Researcher: The target is a DUF4440 domain-containing protein from Gammaproteobacteria, possibly just one domain of it: MDILIEQEKALHQPGVRKNGEEIHRLLHPEFVEVGKSGVTYNFEDMLKNMEQEPDTQPPVHSQDFVCMTLKPSVQMLLYKTALINEQGEYFDHAKRSSIWMFTGEGWQLVYHQGTLCEAFEVTQ

The starting design is a 67-residue minibinder: SLSSEPGYIDYIVRYAKRDPETGEIREYDEPIPAKSLELVEEPASVFRKNDPLVVSIVVFRAEELNQ

Folding the sequences together gives this model.
């Protein structure tokens, strides 16, 4: 499994999102995200938001990962997500982009953007 | 440029890449400060794996450029 895909999926997991040590390991201090609503969040905003996430937050399904290699130390992931409700139905479909930067010790996410999209065929 | 971070070593990732329009193979050097050779080999490996135009890649210490 590609290390960048592993780390991307880890960031979807509540155990990681609520673990400040893991977040500092995985997110670049200059991290920026543009959410599906168009709101921009920085590193501090993301820490606060993840800490405040409810325990009932829907799980994330992800698929169709593509890596666009910009250069050895900077790699971009493109992929699709959908949330899963309590009835097992998919909703809130989005296409996502992430830019990972090698820091000399590991990979940190420096940018993420999600864009709502039409439902796609879920695989796996 | 020399690394200013404690414990970091200046590596060069040198790779050859085919130009998709002309077919010309060009060589590039990316300086990557890292804490060990093993750590910098990972970005090199990921890059080679995910870019079909890359035809060769090697990692070495920047000090070797002066030899």
């Amino acid at each position: 499994m590609d290390i960048l895909i592993e780390q991307e999926k880890a960031l979807h997991q509540p155990g990681v999102r609520k673990n400040g040590e893991e977040i500092h390991r995985l997110l670049h201090p200059e991290f920026v995200e543009v959410g599906k609503s168009g709101v921009t969040y920085n590193f501090e905003d993301m820490l606060k938001n993840m800490e405040q996430e409810p325990d009932t937050q829907p799980p994330v399904h992800s698929q169709d990962f593509v890596c666009m290699t910009l250069k050895p130390s900077v790699q971009m992931l493109l992929y699709k997500t959908a949330l899963i409700n309590e009835q097992g139905e998919y909703f809130d479909h989005a296409k996502r982009s992430s830019i990972w930067m090698f820091t000399g010790e590991g990979w940190q996410l420096v940018y993420h953007q999600g864009t709502l999209c039409e439902a796609f065929e879920v695989t796996q | 440029s020399l690394s200013s971070e404690p414990g970091y070593i200046d590596y060069i990732v040198r790779y050859a890449k085919r130009d998709p329009e002309t077919g010309e193979i060009r060589e590039y050097d990316e300086p990557i400060p890292a804490k060990s050779l093993e750590l910098v080999e990972e970005p090199a490996s990921v890059f080679r794996k995910n870019d079909p135009l890359v035809v060769s890649i090697v990692v070495f210490r920047a000090e070797e450029l002066n030899q």

Where do they meet?

Modeller: The target offers strand residues Cys67, Thr69, Lys71, Gln75, Phe102 and Trp107, helix residues Ile3 and Leu4, and loop residues Asp2, Pro72, Ser73 and Thr103 to Glu105. The binder covers these mainly with its second strand, its helix and nearby loops. Every structure and binding outcome here is computed, not measured. The best design so far serves as the template for each trial.

Researcher: What happens with the binder swaps Glu30 to Gln and Lys49 to Asn?

Modeller: A large predicted loss, with no reliable placement of the binder. Glu30 forms a salt bridge with the target's Lys71 and hydrogen-bonds to Ser73, while Lys49 has no steady contact. Removing the negative charge may matter, but either swap could be responsible.

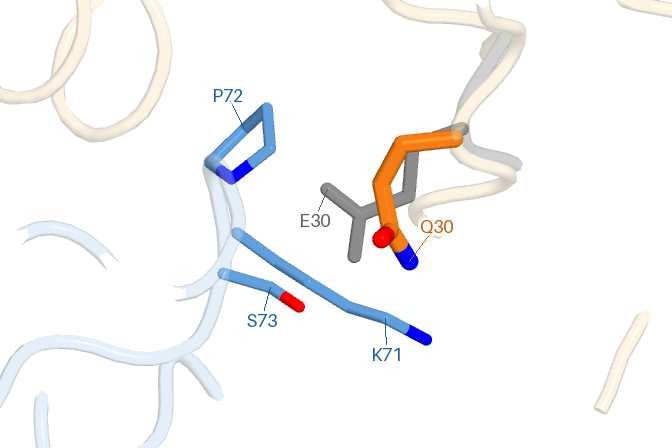
Glu30 to Gln near the target's Lys71, Pro72 and Ser73, with the old side chain gray, the new one orange and target residues blue. The close-ups each come from a single predicted structure, whose polar contacts are dashed; only those that persist from model to model count as bonds in the text.

Researcher: And Ala34 to Leu, in the second strand?

Modeller: The modelled interaction gets much weaker. Leucine still meets the target's Phe102 and Gly104, but the binder's Tyr8 loses Glu105 and the Glu30 salt bridge opens. Despite new helix contacts with the target's Phe102 and Trp107, the extra bulk probably displaces the binder.

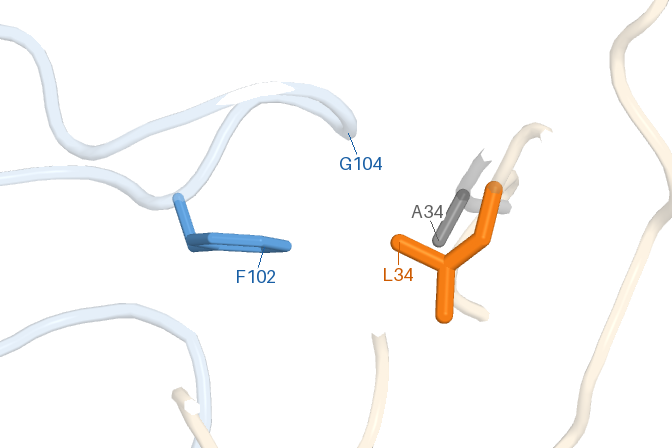
Ala34 to Leu beside the target's Phe102 and Gly104.

Researcher: What about Glu30 to Gln with Phe47 to Arg?

Modeller: Predicted binding is sharply reduced, and the binder's position becomes uncertain. The helix residue Phe47 lies against the target's Thr69, Lys71 and Pro72, so arginine could put a positive charge near the lysine. Both paired trials share Gln30, but neither isolates it.

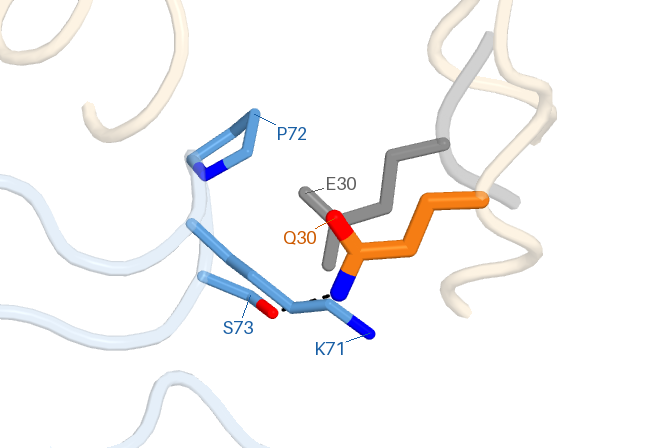
Glu30 to Gln near the target's Lys71, Pro72 and Ser73.

Researcher: How does Pro43 to Val fare, in the helix?

Modeller: The predicted effect is positive, and this becomes the template. Valine keeps proline's contacts with the target's Phe102 and Trp107 and also reaches Pro72, while the binder's Leu39 gains Phe102. A branched nonpolar side chain seems to fill this patch better, and it restores a backbone NH to the helix. The gain comes despite losing the Glu30 salt bridge, Phe47's contact with Lys71 and the binder's hydrogen bond from Asn50 to Asp2.

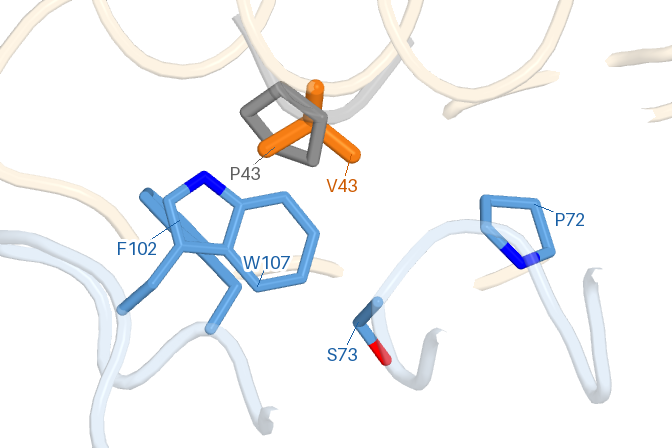
Pro43 to Val among the target's Pro72, Ser73, Phe102 and Trp107.

Researcher: What do Tyr8 to Thr and Asn50 to Thr do?

Modeller: They bring a predicted loss. The binder's Tyr8 rests on Gly104 and Glu105 and hydrogen-bonds to the latter, whereas threonine only grazes Gly104. Thr50 gains hydrogen bonds to the target's Thr69 and Gln75, and the Glu30 salt bridge returns, though Glu30 loses Ser73's backbone. Losing the ring may outweigh those gains, but the swaps are not separated.

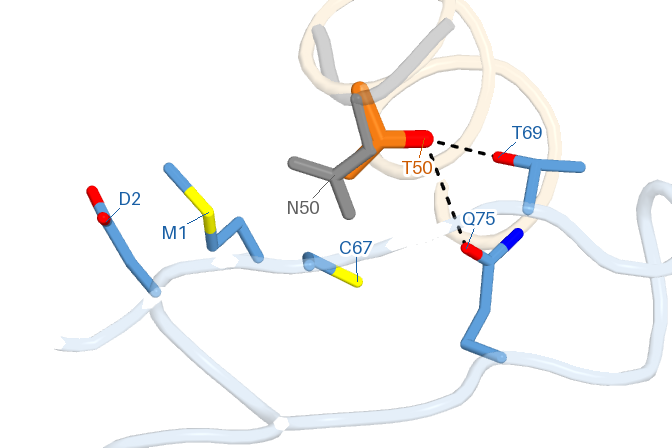
Asn50 to Thr near the target's Met1, Asp2, Cys67, Thr69 and Gln75.

Researcher: And Lys35 to His, in the loop after the second strand?

Modeller: Predicted binding is reduced. The backbone hydrogen bond to the target's Gly104 survives and histidine adds one to Glu105, but the binder's Tyr8 no longer nestles against Glu105. A flexible, positive lysine probably suits that acidic neighbor better than a mostly neutral ring.

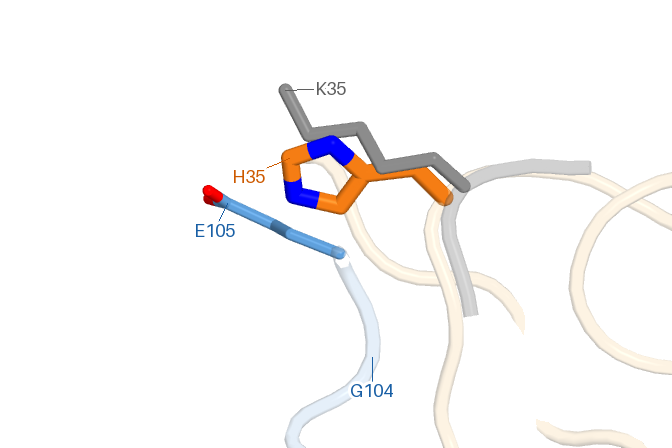
Lys35 to His beside the target's Gly104 and Glu105.

Researcher: Suppose Glu30 goes to His and Lys35 to Val.

Modeller: The modelled interaction gets weaker. His30 keeps a hydrogen bond to the target's Ser73 but loses the one to its backbone. Val35 retains the contacts with Gly104 and Glu105. Each swap removes a charge that complements the nearby target, so both may contribute.

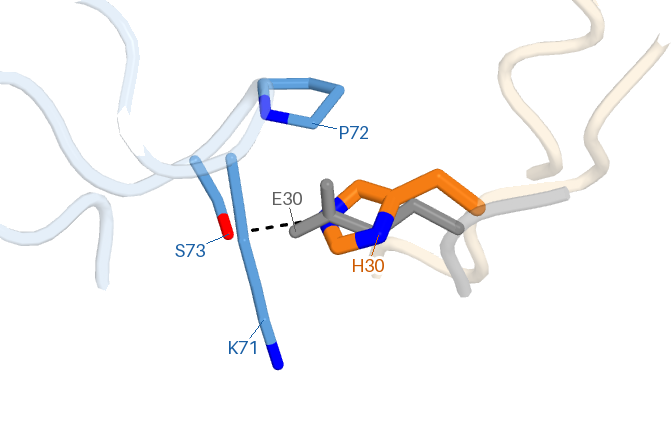
Glu30 to His near the target's Lys71, Pro72 and Ser73.

Researcher: What about Val43 to Lys?

Modeller: The predicted effect is strongly negative, and no dependable binding arrangement emerges. Valine sits among the target's Pro72, Phe102 and Trp107, where burying a long, charged side chain is likely to be costly.

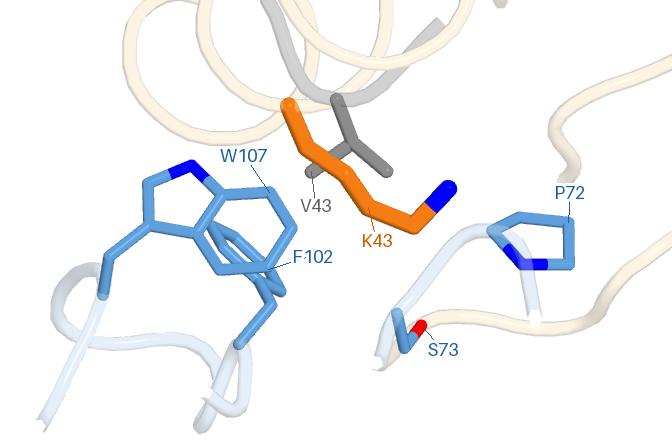
Val43 to Lys among the target's Pro72, Ser73, Phe102 and Trp107.

Researcher: And Glu5 to Leu with Asn50 to Gln?

Modeller: That pair gives a predicted loss. Binder position 5 has no lasting target contact either way. Gln50 keeps the target's Cys67 and reaches Met1, and the Glu30 salt bridge reappears. These contacts do not explain the decline.

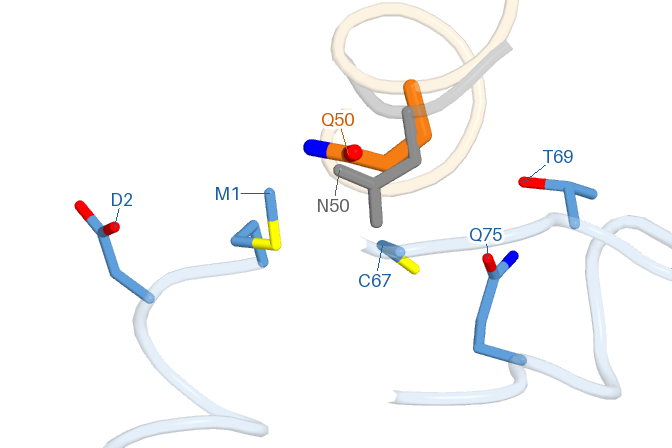
Asn50 to Gln near the target's Met1, Asp2, Cys67, Thr69 and Gln75.

Researcher: How does Glu30 to Met do alone?

Modeller: Predicted binding is reduced. Methionine lies along the target's Lys71, Pro72 and Ser73 but loses glutamate's hydrogen bonds to Ser73. This spot appears to want a carboxylate, which accepts hydrogen bonds and complements the lysine.

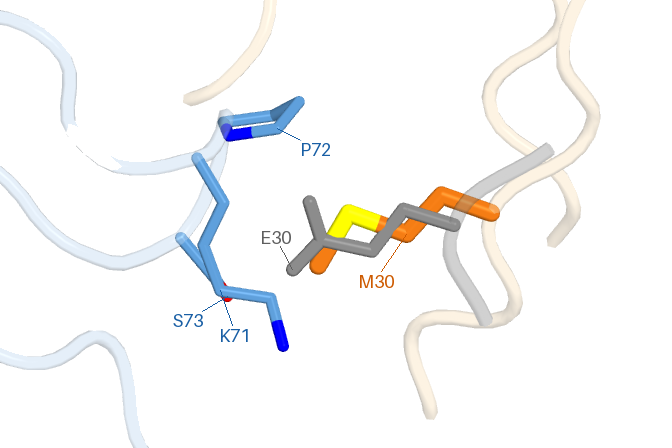
Glu30 to Met near the target's Lys71, Pro72 and Ser73.

Researcher: What about Tyr8 to Phe?

Modeller: Predicted binding is essentially unchanged, so the template keeps tyrosine. Phenylalanine loses the hydrogen bond to the target's Glu105 but still covers that residue and Gly104, suggesting that the ring matters more than its hydroxyl.

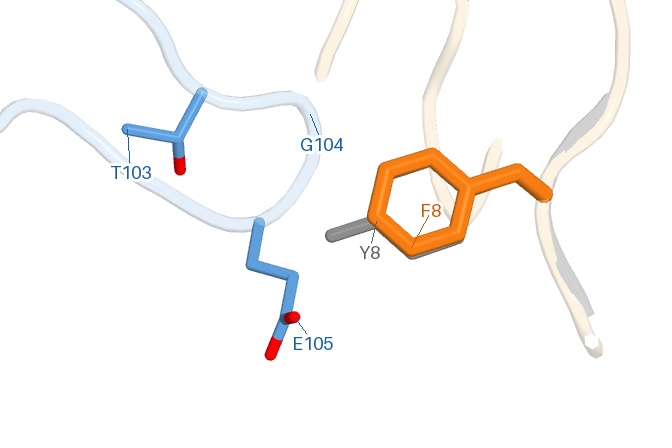
Tyr8 to Phe beside the target's Thr103, Gly104 and Glu105.

Researcher: And Tyr8 to Phe together with Pro31 to Leu?

Modeller: The modelled interaction gets stronger, and both swaps join Val43 in the template. Phe8 behaves as before, and its neutrality alone points to Leu31, at least in this pairing. Neither residue at 31 holds a steady target contact, so the effect is probably indirect, perhaps because replacing proline regularizes the second strand. Neighboring Glu30 regains its salt bridge with Lys71, and the binder's Asn50 hydrogen-bonds to Gln75, though both contacts also appear in designs predicted to be weaker.

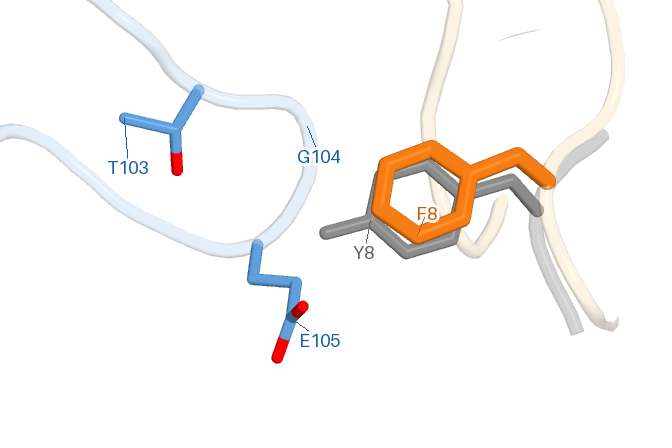
Tyr8 to Phe beside the target's Thr103, Gly104 and Glu105.

Researcher: What does Phe47 to Leu do?

Modeller: The predicted effect is neutral, and the template stays. Leucine preserves the contacts with the target's Thr69 and Pro72, and the binder's Glu42 gains a hydrogen bond to Trp107. Nonpolar bulk seems sufficient here without a ring.

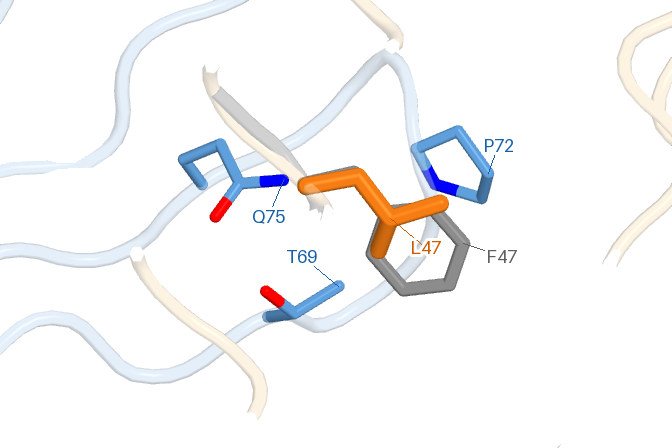
Phe47 to Leu near the target's Thr69, Pro72 and Gln75.

Researcher: And Ile32 to Phe, in the second strand?

Modeller: A large predicted loss. The ring keeps the target's Ser73 and Phe102 and reaches Pro72, but the binder's Val13 loses Pro72, and Glu30 loses its snug fit against Lys71 and its bond to Ser73's backbone. Phenylalanine probably crowds its neighbors out of place.

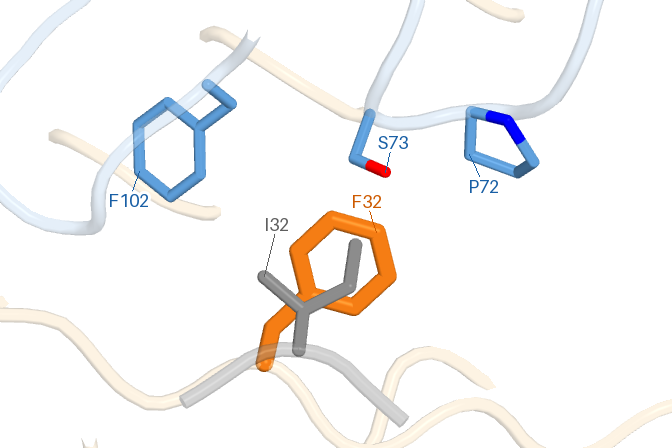
Ile32 to Phe among the target's Pro72, Ser73 and Phe102.

Researcher: What about Lys49 to Glu?

Modeller: Predicted binding is about the same, and the swap is not kept. Neither side chain steadily touches the target, which probably explains why this helix position tolerates a charge reversal.

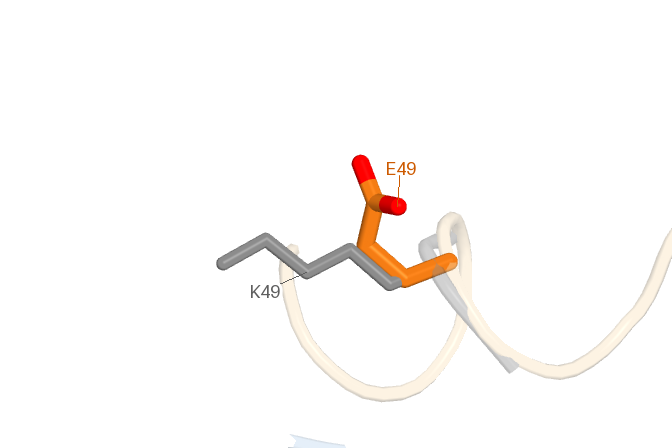
Lys49 to Glu, with no target residue close enough to draw.

Researcher: And Val58 to Glu with Leu65 to Glu?

Modeller: There is no clear predicted change, so the template stands. These binder positions, in the third strand and a later loop, lie outside the interface before and after.

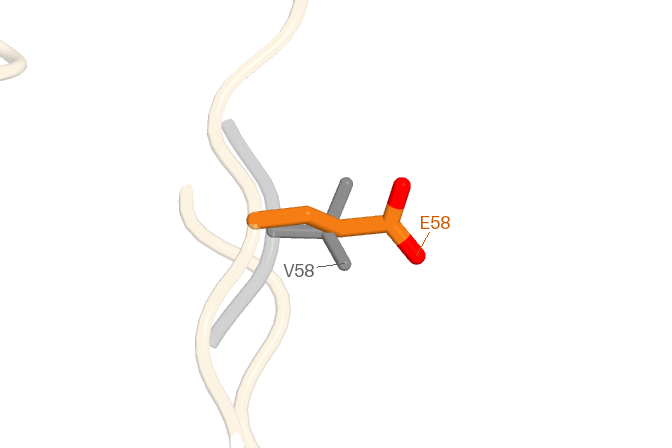
Val58 to Glu, with no target residue close enough to draw.

Researcher: How about Pro33 to Glu with Lys35 to Glu?

Modeller: The predicted effect is negative. Binder position 33 only brushes the target's Phe102, Thr103 and Gly104 either way. Glu35 keeps the backbone bond to Gly104 but brings a negative charge close to the target's Glu105. Repulsion is plausible, although Glu33 may share responsibility.

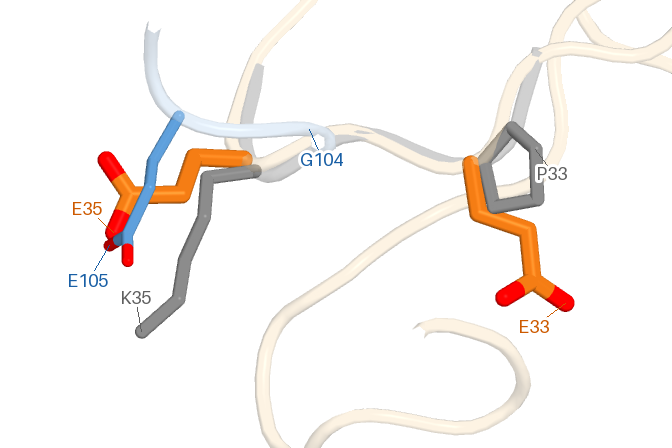
Lys35 to Glu and Pro33 to Glu near the target's Gly104 and Glu105.

Researcher: What happens with Val46 to Ala?

Modeller: Predicted binding holds level, and the swap is not carried forward. Alanine gives up valine's contact with the target's Gln75, and the binder's Asn50 loses its hydrogen bond there. Those contacts apparently contribute little.

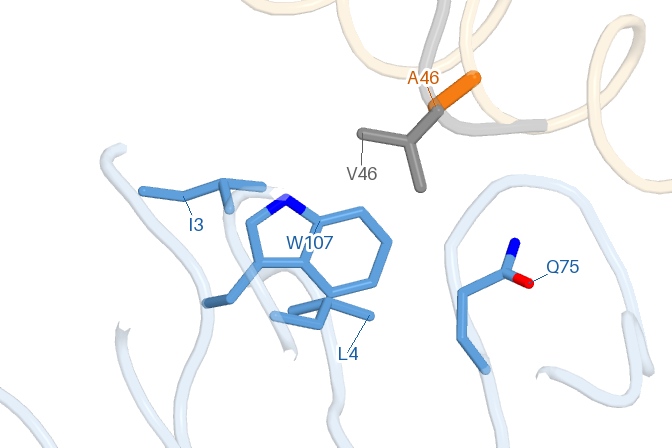
Val46 to Ala near the target's Ile3, Leu4, Gln75 and Trp107.

Researcher: Which design comes out best overall?

Modeller: The one carrying Tyr8 to Phe, Pro31 to Leu and Pro43 to Val, with a large predicted gain over the start and a confidently modelled interface: SLSSEPGFIDYIVRYAKRDPETGEIREYDELIPAKSLELVEEVASVFRKNDPLVVSIVVFRAEELNQ

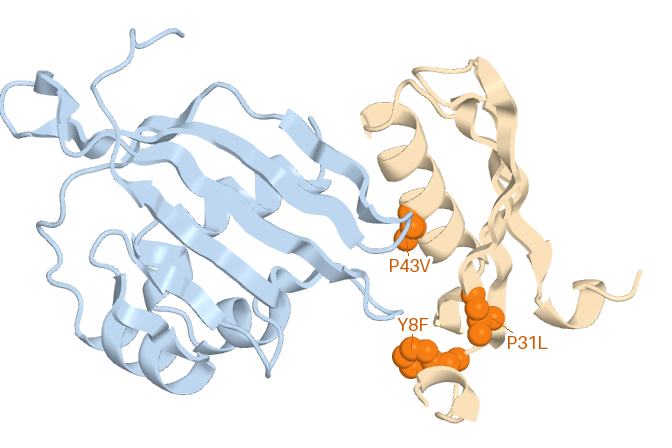
The final complex, with the target pale blue, the binder pale orange and side chains that differ from the start as orange spheres.

Researcher: So what does this target want from a binder?

Modeller: The predictions favor closely fitted nonpolar side chains around the target's Pro72, Phe102 and Trp107: valine at binder position 43, isoleucine at 32, alanine at 34, and phenylalanine or leucine at 47. Around these, they favor Glu30 facing the target's Lys71 and Ser73, Lys35 beside Glu105 with its backbone bonded to Gly104, and an aromatic ring at binder position 8. Leucine at 31 seems to help indirectly, while positions 46, 49, 58 and 65 tolerate the neutral-outcome swaps described.

They argue against extra bulk at 32 or 34, lysine at 43, replacing Glu30 and, less certainly, an acid facing the target's Glu105. Added contacts alone do not ensure a predicted gain, especially when neighboring residues lose theirs.